The target is a STAS/SEC14 domain-containing protein from Bacteroidota. The site is a helical surface where hydrophobic side chains lie among charged ones, and the binder is a nanobody.

Target sequence: MNYTITIEHELRIIRYTHSGLIKEADIGEVWKHLLAMKEFTQLNYNLFSDYRNGQLQIPVSFLQELIDFMRTIESIVKGKKQALVLDDPRNVAVSMLFEDKVNKEIGFNVKIFTTEASALRWLAI

Starting nanobody: QVQLVESGGGVVQPGRSLRLSCAASGFVFILSTMGWYRQAPGKQRELVASIDPLGDDTYYADSVKGRFTISRDNSKNTMYLQMNSLKPEDTAVYYCAKITKISRDHTERVWGQGTQVTVSS

Co-folded model of the target and the binder:
Amino acid sequence: MNYTITIEHELRIIRYTHSGLIKEADIGEVWKHLLAMKEFTQLNYNLFSDYRNGQLQIPVSFLQELIDFMRTIESIVKGKKQALVLDDPRNVAVSMLFEDKVNKEIGFNVKIFTTEASALRWLAI
Amino acid sequence: QVQLVESGGGVVQPGRSLRLSCAASGFVFILSTMGWYRQAPGKQRELVASIDPLGDDTYYADSVKGRFTISRDNSKNTMYLQMNSLKPEDTAVYYCAKITKISRDHTERVWGQGTQVTVSS
């Protein structure tokens, strides 16, 4: 399934939207894309990640691999924010595990929202 | 399933070069730390070199530093080990490994089948 990444310069955010079935390889491709963007790696833009029309189907074992990866890019993500906008209970459960680990171990500020408006308000703080 | 397939091993004379390749599949290569290990007869398997997901951070064992170069091509899901100025003591089976740090004190490794490198006159 396709995803989109757009830049909102005035808000200093990167808007990522992904629909349909989302697997491990899709997550890898998204991070590869983000890490190629100077807005993310150098200019301190935050992430708006919209999964409202997507369904995460990733195993728990991949979550550990993703957290390991986040440790290797700690210098890039520490202090940055990622708002995860999602409402499917299965997406919420997986996202909460990720949120807890990266906030505590890496200092990447990840937070879950059910609406775009609340996410954008949080990213503006 | 994680699959790691090494190639490029062989028998060479001292001072010559070999390039090992590790073709990876069954996992998200771009997000994984990768490494080369070797095991000589009667010895424990030892880390030779490792490379982080982006290729920015590498490690080399002192015995190979300056002679071996690890690299990766994320577009081909392939890791390489360029081995220059080979010595008889480099003779070993070389293993590609996917390295996952499960906790601060626990690291898991998934191994390939290995490829033999023999350096002899």
């Amino acid at each position: 399934m396709n995803y989109t990444i757009t830049i909102e310069h005035e808000l200093r955010i990167i808007r990522y939207t992904h629909s349909g079935l989302i697997k491990e390889a899709d997550i890898g491709e998204v991070w590869k894309h983000l890490l190629a963007m100077k807005e993310f790696t150098q200019l301190n833009y935050n992430l708006f990640s919209d999964y409202r029309n997507g369904q995460l189907q990733i195993p728990v074992s991949f979550l550990q691999e993703l957290i390991d990866f986040m440790r290797t890019i700690e210098s890039i993500v520490k202090g940055k924010k990622q708002a995860l906008v999602l409402d499917d209970p299965r997406n919420v459960a997986v996202s909460m595990l990720f949120e807890d680990k990266v906030n505590k171990e890496i200092g990447f500020n990840v937070k879950i929202f059910t609406t775009e408006a609340s996410a954008l308000r949080w990213l503006a703080i | 399933q994680v699959q790691l397939v090494e190639s490029g091993g062989g028998v060479v004379q001292p001072g010559r070069s070999l390039r090992l390749s590790c073709a990876a599949s069954g996992f998200v290569f771009i997000l994984s730390t990768m490494g080369w290990y070797r095991q000589a007869p009667g010895k424990q398997r030892e880390l030779v070199a490792s490379i982080d997901p982006l290729g920015d951070d590498t490690y080399y064992a002192d015995s190979v530093k300056g002679r071996f170069t690890i690299s990766r091509d994320n577009s081909k899901n392939t890791m390489y080990l360029q081995m220059n100025s080979l010595k008889p003591e480099d003779t070993a089976v070389y293993y590609c490994a996917k390295i996952t740090k499960i906790s601060r004190d626990h690291t898991e490794r998934v191994w390939g089948q290995g490829t033999q490198v023999t350096v002899s006159s």

The site includes the target's nonpolar Leu35, Phe62, Leu66 and Phe69, along with Gln64, Glu65, Asp68 and Arg71. All mutations are in the nanobody, which is numbered sequentially rather than by an antibody scheme. Every structure and binding effect here is computed, not measured.

## Position 31

What happens if we change leucine 31 to methionine, in the first binding loop, CDR1?

Prediction: The mutant scores about level with the starting design, so leucine stays. Leu31 rests against the target's Gly28, Phe62 and Phe69. Methionine keeps these partners and also reaches Leu66, but the binder's Lys101 loses a backbone hydrogen bond to target Gln64. The patch seems to accept another hydrophobic side chain of similar size.

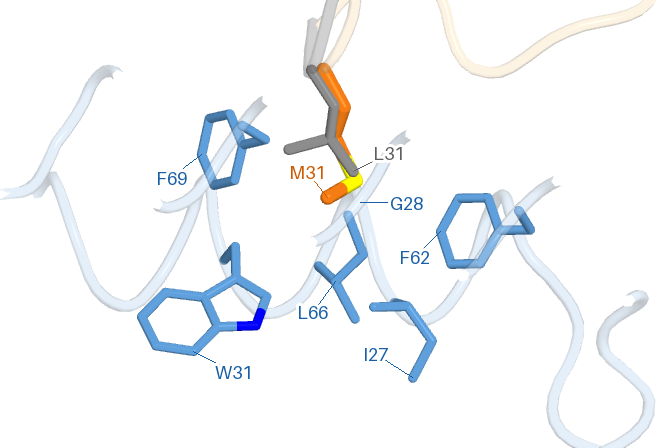
Leucine 31 to methionine, with the old side chain gray, the new one orange, and target residues including Phe62, Leu66 and Phe69 blue. The close-ups each come from a single predicted structure, whose polar contacts are dashed; the text follows the consensus of the predictions, so the two can differ.

## Positions 31 and 101

What about leucine 31 to aspartate, together with lysine 101 to tyrosine in CDR3?

Prediction: The modelled interaction gets weaker, and neither mutation is kept. No reliable pose emerges, leaving the fate of Leu31's packing and Lys101's backbone hydrogen bonds to target Gln64 and Asp68 unknown. Burying a carboxylate against phenylalanines is probably costly, though the tyrosine may contribute too.

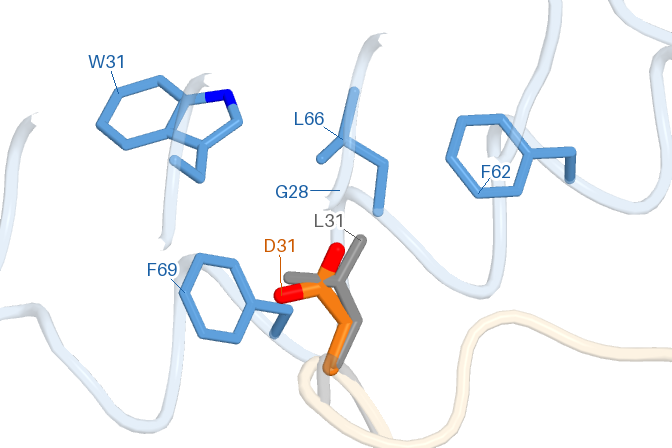
Leucine 31 to aspartate, laid onto the earlier design's pose, with target Gly28, Phe62 and Phe69.

## Position 98

How does lysine 98 to histidine, in CDR3, fare?

Prediction: It scores below the starting design and is dropped. Lys98 forms a salt bridge with target Glu65, whereas the mutant cannot be placed with confidence. Histidine is shorter and mostly uncharged at neutral pH, so it is probably a poor substitute in that pairing.

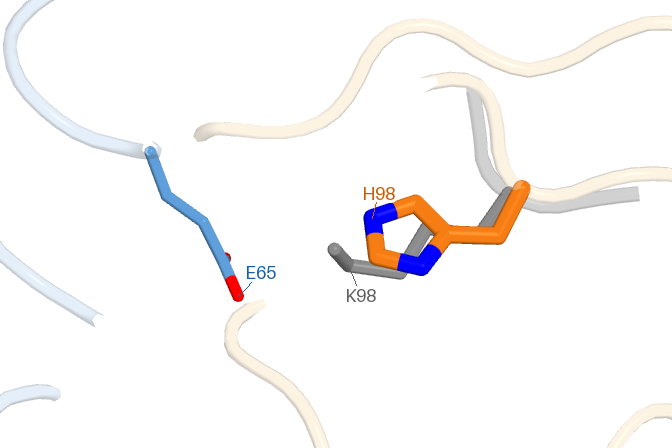
Lysine 98 to histidine, beside target Glu65.

## Position 101

Does changing lysine 101 to arginine make a difference?

Prediction: Predicted affinity is higher, and this mutant becomes the best design so far. Lys101 makes backbone hydrogen bonds to target Gln64 and Asp68. In this model Arg101 shows neither, and it sits near target Arg71, a like charge that would ordinarily repel it. These contacts do not explain the gain.

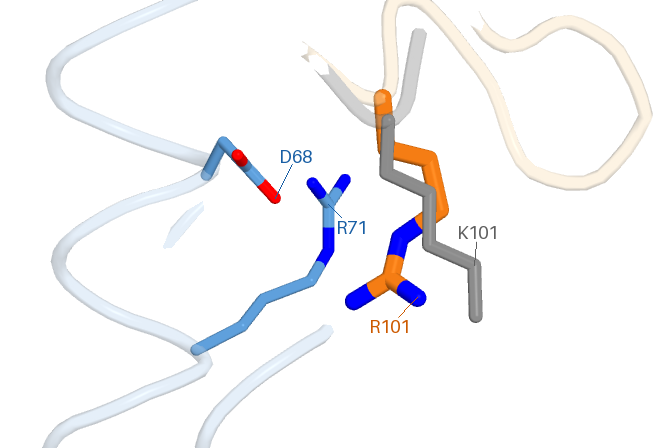
Lysine 101 to arginine, with target Asp68 and Arg71.

## Position 28

With Arg101 in place, what do you expect from valine 28 to methionine in CDR1?

Prediction: The modelled interaction gets much weaker, so valine stays. Val28 nestles against target Glu24 and Phe62, while the mutant has no dependable pose. A compact, branched side chain may fit a space here that the longer methionine cannot.

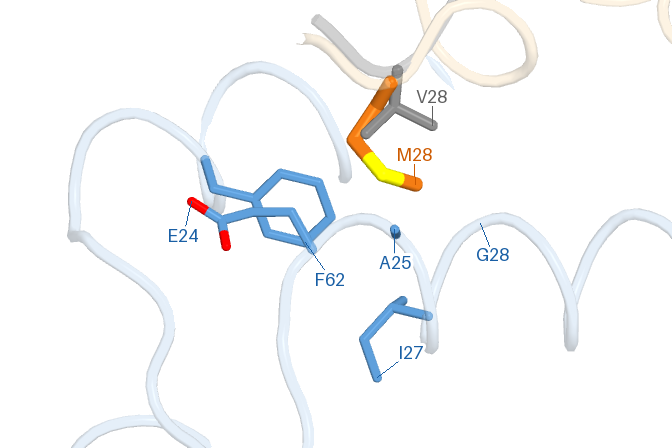
Valine 28 to methionine, among target residues including Glu24, Ala25 and Phe62.

## Position 98 again

Where does lysine 98 to arginine, which preserves the charge, leave the design?

Prediction: It lands far below the best design so far, and lysine is retained. The mutant's placement is too uncertain to tell whether the salt bridge to target Glu65 survives. Since histidine also fares poorly, the position seems to need lysine's shape, and positive charge alone is apparently not enough.

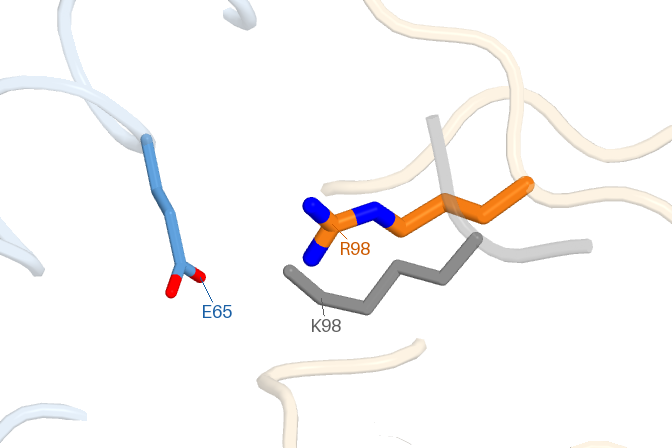
Lysine 98 to arginine, beside target Glu65.

## Positions 31 and 52

What follows from leucine 31 to isoleucine, plus aspartate 52 to asparagine in CDR2?

Prediction: Predicted affinity is much higher, and both mutations carry forward. Ile31 keeps the target's Phe62 and Phe69, gives up Gly28, and gains Glu65 and Leu66. Asp52 has no lasting contact, while Asn52 grazes target Thr72. Isoleucine's branching may suit this helix, and removing a negative charge may help near an acidic surface, but the effects cannot be separated.

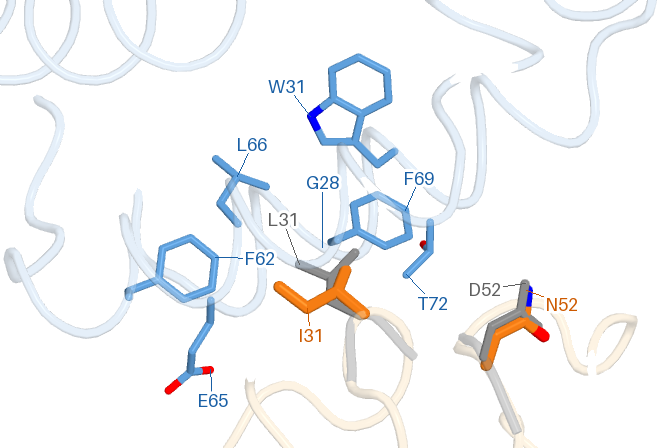
Leucine 31 to isoleucine and aspartate 52 to asparagine, with target Phe62, Glu65, Leu66, Phe69 and Thr72.

## Position 31 again

How much does one carbon matter, in isoleucine 31 to valine?

Prediction: The mutant scores below the best design so far, so Ile31 remains. Isoleucine spans target Phe62, Glu65, Leu66 and Phe69, but valine reaches only Phe69. Both branch at the same atom, which suggests that the side chain needs enough length to cover this patch.

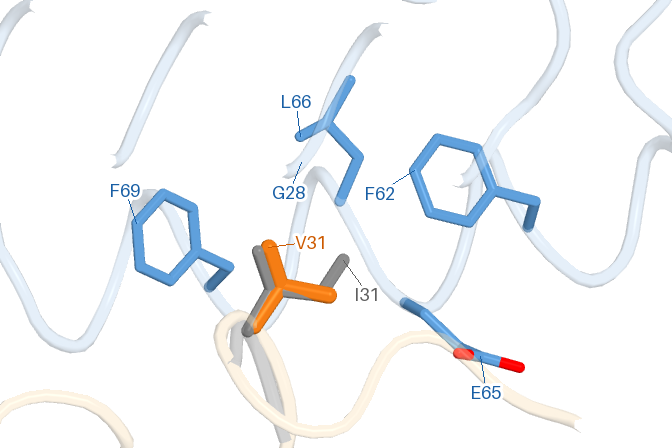
Isoleucine 31 to valine, with target Phe62, Glu65, Leu66 and Phe69.

## Positions 32 and 100

Suppose we combine serine 32 to lysine in CDR1 with threonine 100 to tyrosine in CDR3. What then?

Prediction: Predicted affinity is far lower, and the pair is discarded. Ser32 just brushes target Glu65, and Thr100 lies against Glu65 and Asp68. The mutant yields no trustworthy pose. Although lysine could complement these acids, either larger side chain might crowd the interface.

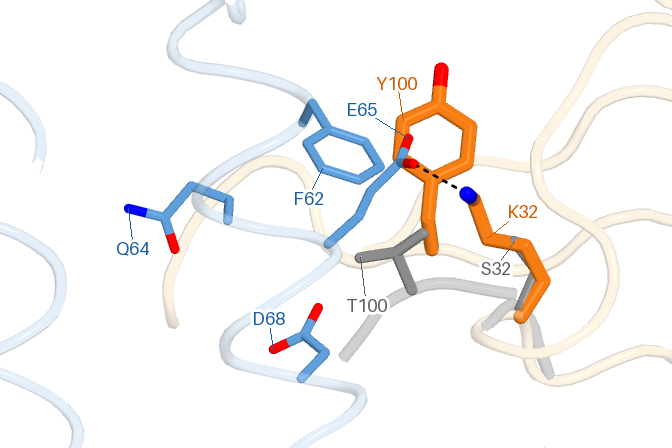
Serine 32 to lysine and threonine 100 to tyrosine, with target Phe62, Gln64, Glu65 and Asp68.

## Position 32

And serine 32 to threonine, on its own?

Prediction: The modelled interaction is essentially unchanged, and serine stays. Its light touch on target Glu65 disappears, and threonine finds no steady partner. That contact therefore seems to contribute little.

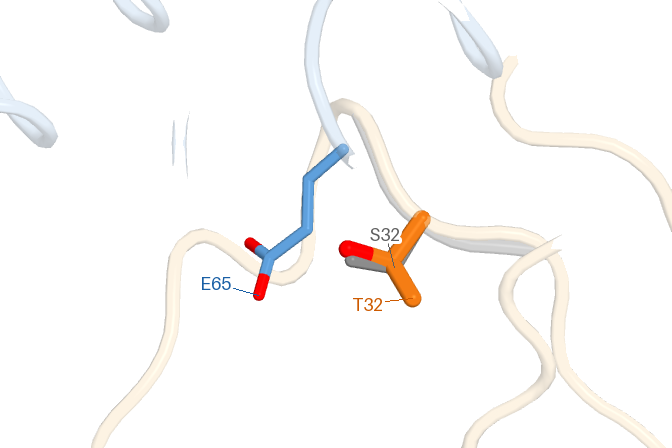
Serine 32 to threonine, with target Glu65.

## Positions 52 and 100

Which way does asparagine 52 to serine, with threonine 100 to glutamine, move the design?

Prediction: The mutant scores far below the best design so far and is set aside. Ser52 loses the faint contact with target Thr72, and Gln100 keeps target Glu65 but not Asp68. Nearby, the binder's Arg101 loses a backbone hydrogen bond to target Arg71, and its Ile102 comes off target Gln64. This hints at a shifted CDR3, though neither mutation is tested alone.

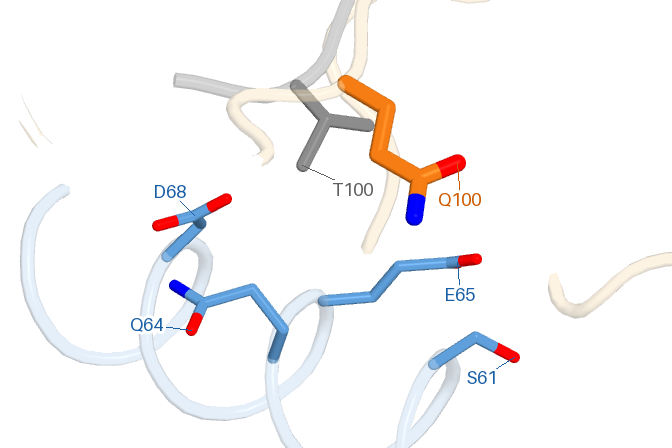
Threonine 100 to glutamine, with target Ser61, Gln64, Glu65 and Asp68.

## Position 101 again

What is the effect of arginine 101 to threonine?

Prediction: Predicted affinity is lower, so arginine is kept. In the best design so far, Arg101 makes backbone hydrogen bonds to target Asp68 and Arg71, despite the latter's like charge. Threonine removes that repulsion but retains only the bond to Arg71. The link to Asp68 may matter here, although it cannot explain why arginine scores above lysine.

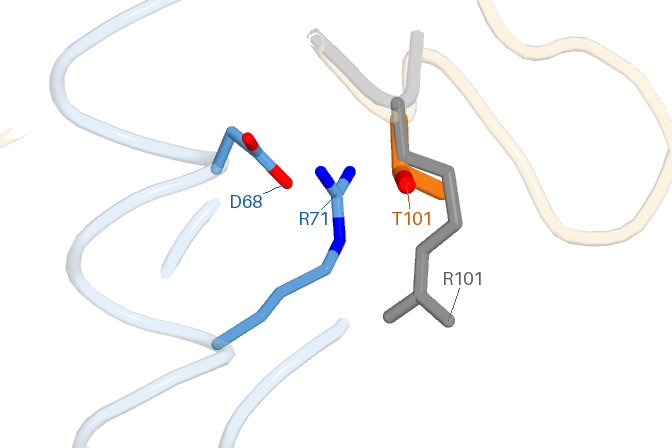
Arginine 101 to threonine, with target Asp68 and Arg71.

## Position 30

How does CDR1 respond to isoleucine 30 to phenylalanine?

Prediction: The modelled interaction gets stronger, making this the best design so far. Ile30 touches target Gly28, Glu29 and Lys32. Phe30 keeps Lys32 and trades the others for Leu35 and Phe69. The ring plausibly helps by reaching a more hydrophobic surface and bridging the helices.

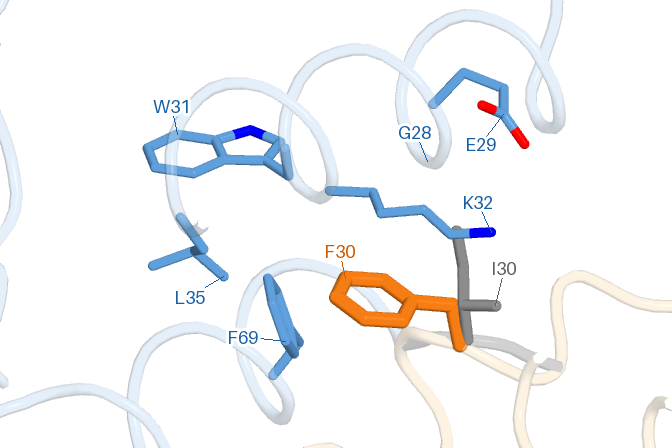
Isoleucine 30 to phenylalanine, with target Gly28, Glu29, Lys32, Leu35 and Phe69.

## Positions 28 and 30

What would you guess for valine 28 to leucine, with phenylalanine 30 to aspartate?

Prediction: Predicted affinity is much lower, and neither is adopted. Val28 meets target Glu24 and Phe62, and Phe30 covers target Lys32, Leu35 and Phe69, but the mutant cannot be positioned reliably. Aspartate sacrifices the ring's nonpolar surface, and leucine may be too large, as methionine seems to be. Either could account for the drop.

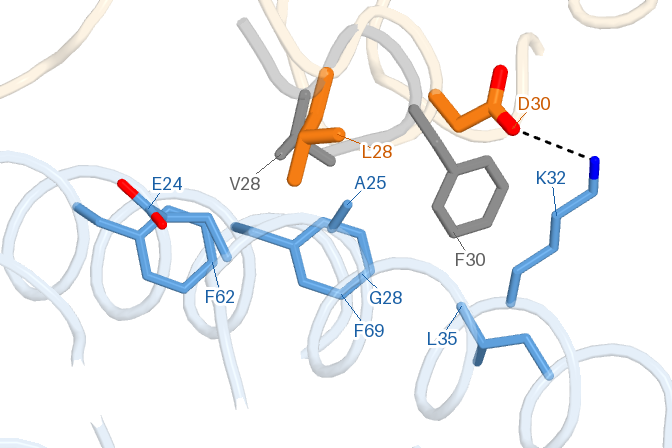
Valine 28 to leucine and phenylalanine 30 to aspartate, with target Glu24, Lys32, Leu35, Phe62 and Phe69.

## Position 102

What does isoleucine 102 to phenylalanine do in CDR3?

Prediction: It scores below the best design so far, so isoleucine stays. Ile102 leans on target Gln64, whereas Phe102 makes no consistent contact, and the binder's Arg101 loses its backbone hydrogen bond to target Arg71. With no surface to settle on, the ring may disturb the loop.

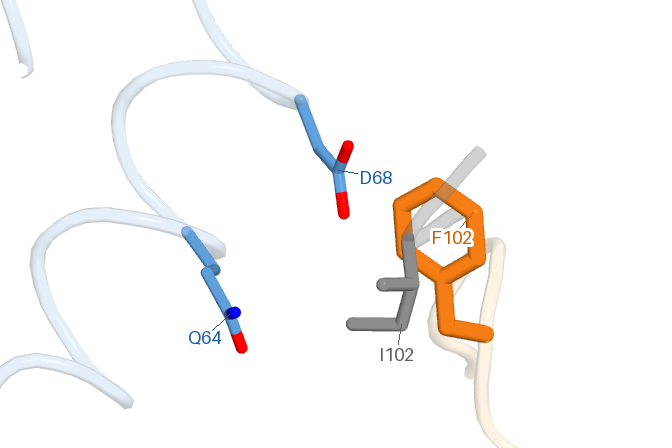
Isoleucine 102 to phenylalanine, with target Gln64 and Asp68.

## The resulting design

The best design overall combines isoleucine 30 to phenylalanine, leucine 31 to isoleucine, aspartate 52 to asparagine and lysine 101 to arginine. Its predicted affinity is far higher than the starting nanobody's, and its interface is modelled with confidence.

Final sequence: QVQLVESGGGVVQPGRSLRLSCAASGFVFFISTMGWYRQAPGKQRELVASINPLGDDTYYADSVKGRFTISRDNSKNTMYLQMNSLKPEDTAVYYCAKITRISRDHTERVWGQGTQVTVSS

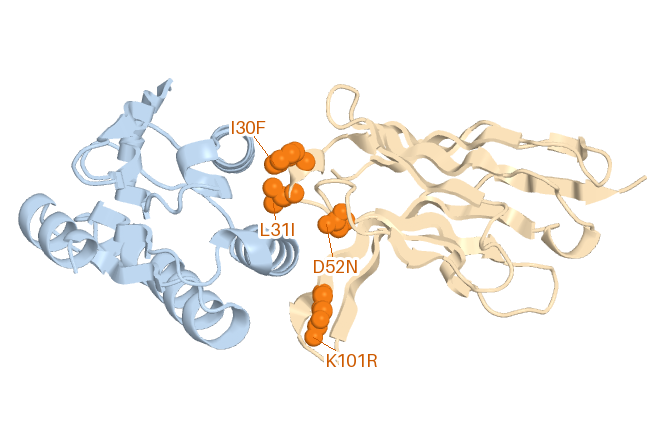
The whole final complex, with the target pale blue, the binder pale orange, and side chains that differ from the start as orange spheres.

## What this target wants

The predictions favor a closely fitted hydrophobic CDR1. That means compact Val28 against target Glu24 and Phe62, aromatic Phe30 across target Lys32, Leu35 and Phe69, and Ile31 on target Phe62, Glu65 and Phe69. In CDR2, Pro53 meets target Phe69 and Thr72, and Leu54 meets target Ile73, though neither binder position is varied. The binder's neutral Asn52 is favored only as part of a pair with Ile31.

In CDR3, they favor Lys98 for its salt bridge to target Glu65, with small Thr100 against the same residue. Arg101 provides backbone hydrogen bonds to target Asp68 and Arg71, and aliphatic Ile102 rests on target Gln64.

They argue against replacing the binder's Lys98, even with arginine, and against lengthening residue 28, shortening residue 31, or using threonine at 101 or phenylalanine at 102. Aspartate at 30 or 31, lysine at 32 and larger side chains at 100 also look unfavorable, though that evidence comes only from paired mutations.